Variants of a minibinder against an archaeal KaiC-like domain-containing protein

The target is a KaiC-like domain-containing protein from Archaea.

Target sequence: MSVSSNIVDKLSELPPASSLALYVDVNTYFDALRAIVDIFATKDDLYVFYISSTIPSKNIVGLLEILGVDTSRVFFVDTISHLMANAGEMSDKFLYIESPTMLENVMLKIEYLLRKYNDKKAIVVLDSVNSMAIHNDLKILSEFLHIFVTSLRSWESYMVIISMKEQNSEEMINMLNLVCDDAYDAGGEEK

Starting binder sequence: YRETYREAMAQVEKMERAGKDPPTARKIRDLLEKAYGDAPFLNSADVDHFFAIFAALVLELNQ

The predicted pose of the binder on its target:
């Protein structure tokens, strides 16, 4: 079975506006992006609000284009490009946060997108919680994510928190179990 | 992250030598080279992750 189809099946079985901790490694990361952004979001006619903290948002766009994914419904909140002193102009597609430590601003930008693009439901993707944990104390991050997930439920939005298995601690896994409604390990198969 | 960059670029070189999908190989090469230039300004573990992901992608595309 394909990794992407298993992830789509998992997302499809969740109640609307569920939050999911999705565990990936380097071999399943692209399949996860395809499953969420291309297949599931298209099937359920969702906007994708993508929080990029590991990979600059323009690189995610390049990746999605290589995968042949339509990005017309994808909007980015980019927390890392400002550190590079070459962030592009803000636009409807790219909202920039000065630092991944500005957690409240991440939530404010996502709420702005939810208000502006309200003719469809949304799926919010955090890529990745591990990168956010490099810049934020885990206790602070945990408290933020609880508030954020709760807020997204009130907006009737899905939330997927991507977690890189190779970077996880037991503490990180425990935190995600407390914050999210469910978890799924996309684990490598026959690659 | 320099080692993972070399690994990713080696996979791109294999793709280029095989003549497989040259426009895609060029896009991947351009992304990797840009990210390598940006790497001193980013967290090294995040950059290492980026290069490892692309190495895996290109390996899959070569199959």
């Amino acid at each position: 079975m394909s990794v992407s189809s298993n992830i789509v099946d998992k997302l499809s079985e969740l109640p609307p506006a569920s939050s999911l901790a999705l565990y990936v490694d380097v071999n399943t990361y692209f399949d996860a992006l395809r499953a969420i952004v291309d297949i599931f979001a298209t099937k359920d006619d969702l906007y994708v609000f993508y929080i990029s903290s590991t990979i600059p948002s323009k690189n995610i766009v390049g990746l999605l284009e290589i995968l042949g994914v339509d990005t017309s419904r994808v909007f980015f909140v980019d927390t890392i490009s400002h550190l590079m002193a070459n962030a592009g102009e803000m636009s409807d597609k790219f909202l920039y946060i000065e630092s991944p430590t500005m957690l409240e601003n991440v939530m404010l930008k996502i709420e702005y997108l939810l208000r502006k693009y309200n003719d469809k439901k949304a799926i919010v993707v955090l890529d990745s919680v591990n990168s956010m944990a490099i810049h934020n104390d885990l206790k602070i991050l945990s408290e933020f994510l609880h508030i954020f997930v709760t807020s997204l439920r009130s907006w009737e939005s899905y939330m997927v928190i991507i977690s890189m298995k190779e970077q996880n601690s037991e503490e990180m896994i425990n935190m995600l179990n407390l914050v999210c409604d469910d978890a799924y390990d996309a684990g490598g198969e026959e690659k | 992250y320099r080692e993972t960059y070399r690994e990713a670029m080696a996979q791109v070189e294999k793709m280029e030598r095989a003549g497989k999908d040259p426009p895609t190989a060029r896009k991947i090469r351009d992304l990797l080279e840009k990210a390598y230039g940006d790497a001193p300004f980013l967290n090294s573990a995040d950059v290492d992750h980026f290069f490892a992901i692309f190495a895996a992608l290109v390996l899959e595309l070569n199959q």

All structures and changes in binding described here are predictions, not measurements.

Following E7A+L57Y in the starting binder, the complex with the target is predicted to be far less stable. Binder E7, in helix 1, has no steady target contact, while L57, in helix 3, rests on target F30. The variant cannot be placed reliably on the target, so neither mutation can be singled out, and both are dropped.

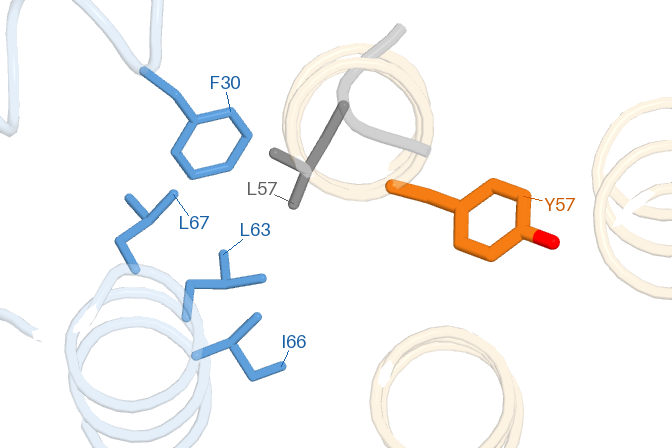
L57Y is shown with the old side chain in gray, the new one in orange, and target F30, L63, I66 and L67 in blue. Only one of the repeated predictions is pictured each time, with dashes for its possible hydrogen bonds; the text goes by what most predictions agree on, which may be fewer bonds.

If the binder takes on A35V+A56L, its engagement with the target will likely be enhanced. In helix 2, V35 packs against target N59, which alanine only grazes, while L56 in helix 3 brushes target V26 and N27 as alanine does. Binder L31 gains contact with target L63, binder L42 reaches target P56, and binder D38 hydrogen-bonds to target N59, although binder H49 and F50 lose target T54 and N59, respectively. The gain may reflect this wider repacking, and both mutations are kept.

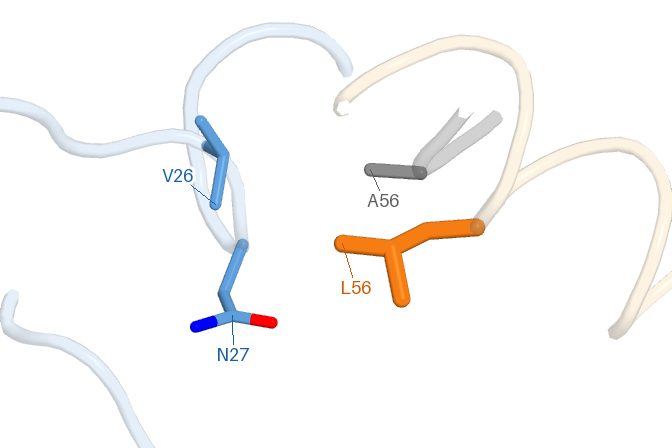
A56L is shown with target V26 and N27.

Once I53V is introduced, the design is predicted to bind more tightly. Both side chains at this helix 3 position lie against target V26, Y29 and F30, so the contacts do not explain the gain. Valine, smaller by one carbon, may simply fit more easily. The mutation is carried forward.

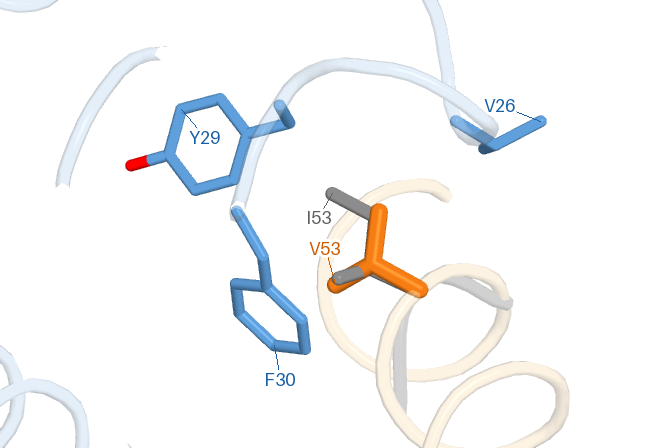
I53V is shown with target V26, Y29 and F30.

Following I28A+F54H, the modelled complex is much less stable than that of the best design so far. Binder I28 in helix 2 contacts target I66, and binder F54 in helix 3 contacts target F30, L63 and I66. The variant has no dependable bound arrangement. Shortening one side chain and making the other polar could each cost hydrophobic packing, and neither change is kept.

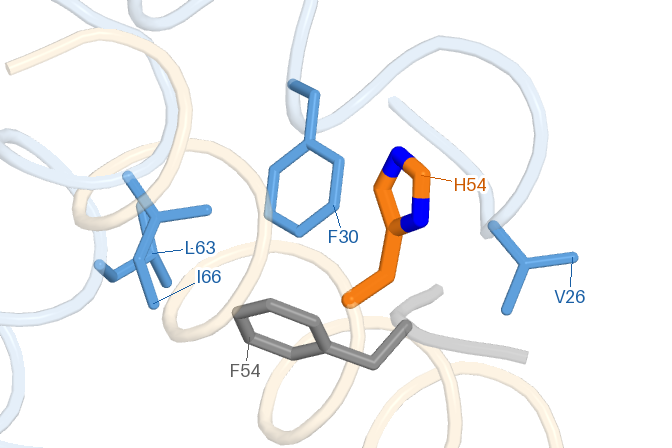
F54H, overlaid on the earlier design's pose, is shown with target V26, F30, L63 and I66.

If the binder takes on K34Y, its engagement is expected to be impaired. The helix 2 lysine lies against target N59, which tyrosine hardly reaches. A rigid ring may suit this polar spot less well than a flexible chain, and lysine stays.

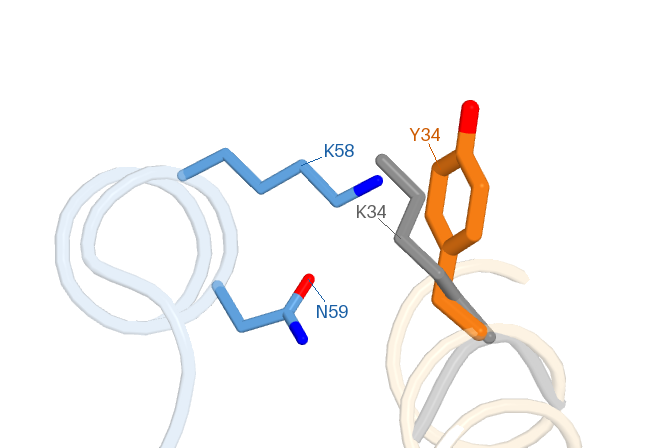
K34Y is shown with target K58 and N59.

Once K27H is introduced, predicted binding becomes far weaker. Binder K27, in helix 2, packs against target I66, presumably through its long hydrocarbon stem. The shorter histidine may be unable to do this, but its contacts are unknown because the variant's placement is uncertain. The mutation is discarded.

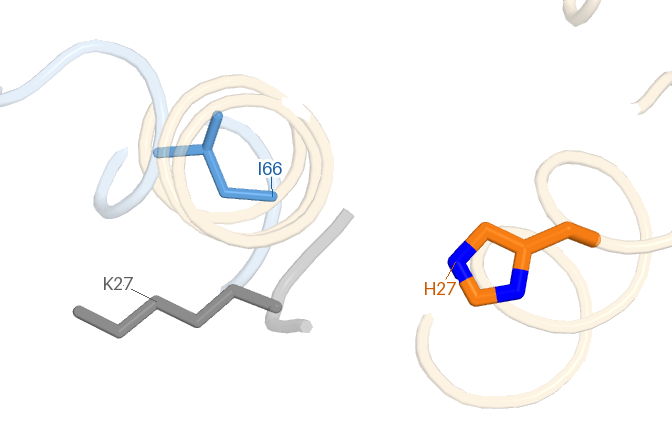
K27H, overlaid on the earlier design's pose, is shown with target I66.

Following N43T, the computed complex is far less stable. Binder N43, in the loop between helices 2 and 3, sits against target I134, whereas threonine only skims target I134 and H135. The binder also shifts, and its F54 loses target I66. This suggests that the asparagine helps position the binder as a whole, and it is retained.

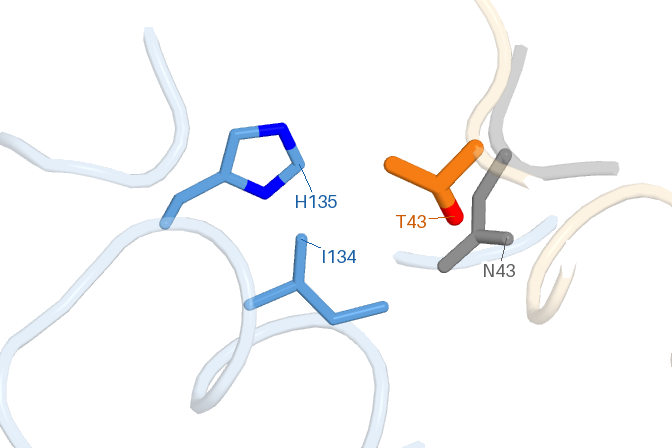
N43T is shown with target I134 and H135.

If the binder takes on L57F, its engagement is predicted to be severely impaired. Leucine contacts target F30, while the phenylalanine variant has no reliable bound position. The ring may be hard to accommodate among its present neighbours, though no contacts are available to confirm this. The best design so far is unchanged.

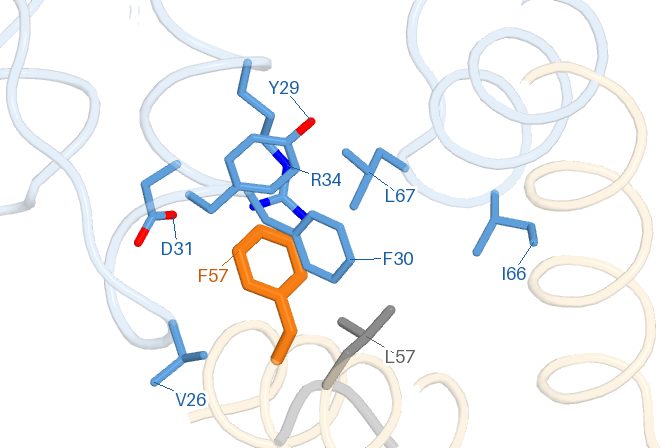
L57F, overlaid on the earlier design's pose, is shown with target residues including F30, R34, I66 and L67.

Once H49A is introduced, the design is expected to be a much weaker binder. From helix 3, histidine packs against target V26, Y29 and M164. Alanine loses target Y29 and scarcely meets the other two, probably leaving a gap where the ring sat. Histidine stays.

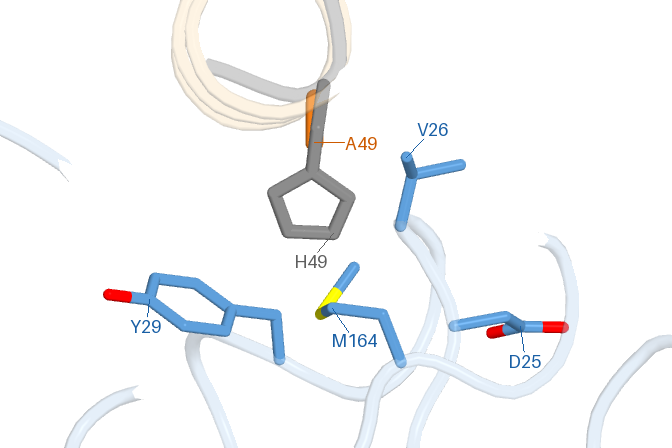
H49A is shown with target D25, V26, Y29 and M164.

Following D38L, the complex is predicted to be more stable. In the best design so far, this helix 2 aspartate rests on target M84. Leucine keeps that contact and adds target P56. Both partners are nonpolar and plausibly suit a hydrocarbon side chain better than a carboxylate. The mutation is kept.

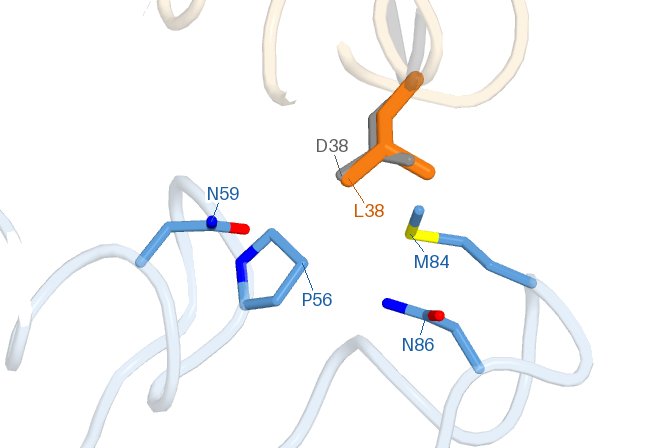
D38L is shown with target P56, N59, M84 and N86.

If the binder takes on D46S, its modelled engagement is greatly impaired. Binder D46, in helix 3, contacts target T54 and hydrogen-bonds to target S131. Serine keeps the packing but loses the bond, which suggests that the reach or charge of the carboxylate matters. Aspartate is retained.

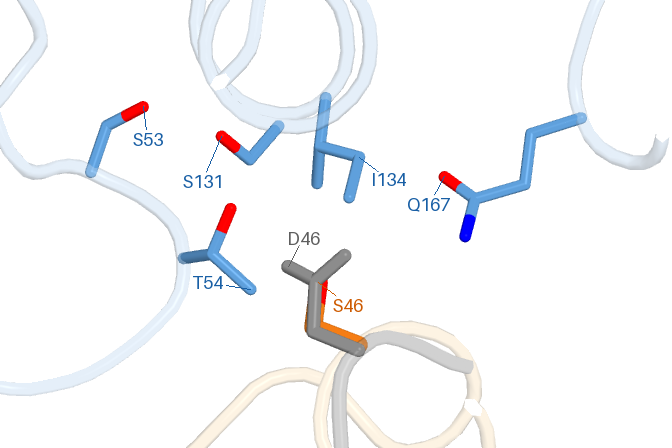
D46S is shown with target S53, T54, S131, I134 and Q167.

Once L56W is introduced, the design becomes a weaker binder in the prediction. By this step, binder L56 packs against target V26 and N27. Tryptophan keeps only the latter, and binder H49 also loses target V26. The bulky indole appears to disturb local packing and is not adopted.

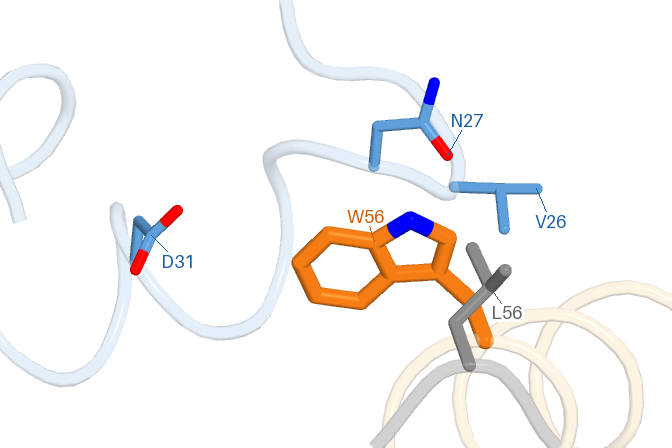
L56W is shown with target V26, N27 and D31.

Following T24L+K34E, both in helix 2, the computed complex is more stable. Binder T24 has no persistent contact, whereas L24 reaches target I66 and extends the hydrophobic packing there. Binder E34 hydrogen-bonds to target N59, which K34 by now only grazes. This step alone cannot apportion the gain, and both mutations are carried forward.

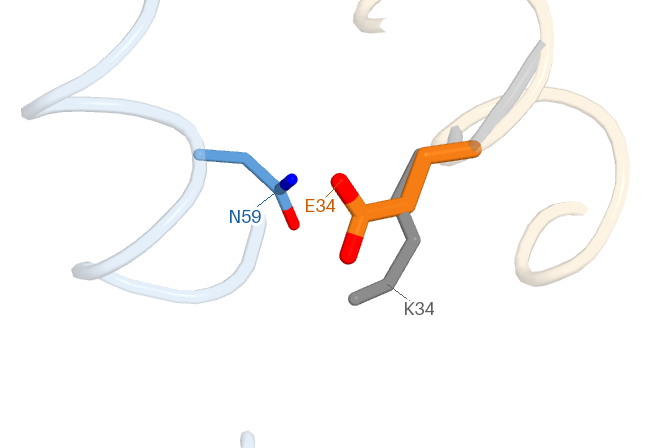
K34E is shown with target N59.

If the binder takes on V53S+L57Y, its engagement is expected to be enhanced. Binder S53 keeps target F30 but gives up target V26 and Y29, while binder Y57 keeps target F30 and adds target L67. Binder L31 also gains target G62, and binder H49 hydrogen-bonds to target E166. Both mutations are kept. Since L57Y fares badly in the first step, alongside binder I53, the small serine one helical turn away may make room for the ring, although the two designs also differ elsewhere.

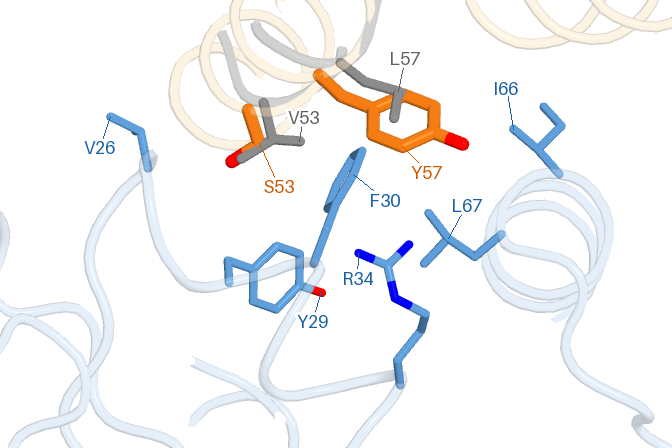
V53S+L57Y is shown with target V26, Y29, F30, R34, I66 and L67.

Once E34K is introduced, predicted binding is neither appreciably tighter nor weaker. The restored lysine loses the hydrogen bond and only brushes target N59. That bond therefore seems to add little, making T24L the likelier source of the earlier joint gain. The best design so far keeps E34.

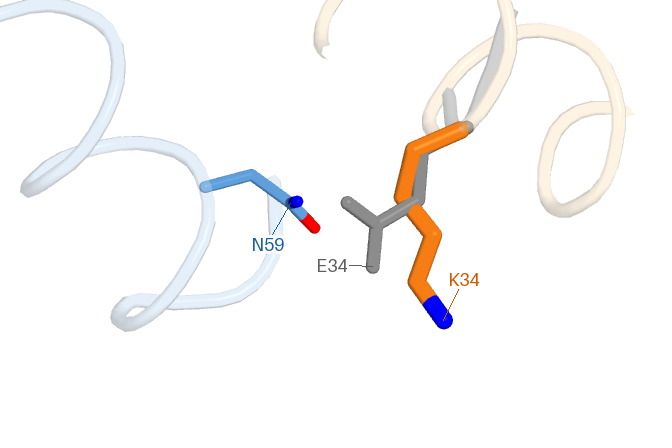
E34K is shown with target N59.

The best design overall carries T24L+K34E+A35V+D38L+I53S+A56L+L57Y. It is predicted to bind far better than the starting design, and its interface is modelled with confidence.

Final binder sequence: YRETYREAMAQVEKMERAGKDPPLARKIRDLLEEVYGLAPFLNSADVDHFFASFALYVLELNQ

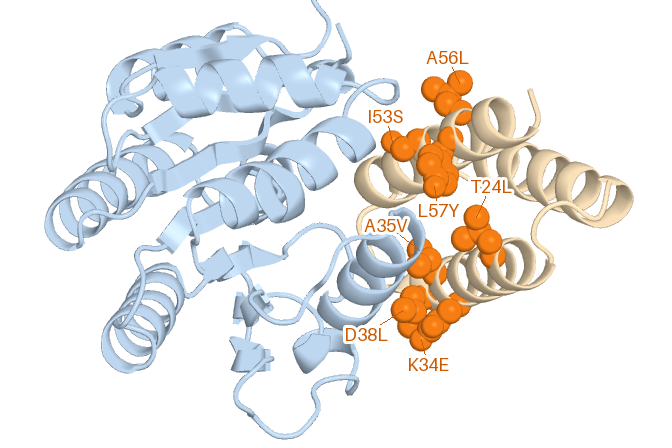
The whole final complex is shown with the target in pale blue, the binder in pale orange, and the side chains that differ from the start as orange spheres.

The predictions favor a binder that covers the target's nonpolar surfaces with helices 2 and 3. Binder L24, K27, I28 and L31 gather around target I66, while the aromatic binder residues F50, F54 and Y57 together cover target F30, I55, L63, I66 and L67. Leucine at binder position 38 suits target P56 and M84, and the moderately sized aliphatic residues V35 and L56 of the binder are favored as a pair. Several polar binder residues are worth preserving: N43 against target I134, D46 bonded to target S131, and H49 against target V26, Y29 and M164. Binder position 34 accepts a flexible side chain of either charge, and tyrosine at 57 is favored together with serine at 53.

The predictions disfavor shortening binder D46 or H49, and placing histidine at binder position 27, tyrosine at 34, threonine at 43 or tryptophan at 56. They also argue against reducing hydrophobicity at binder positions 28 and 54 together, and against an aromatic ring at 57 while isoleucine or valine occupies 53.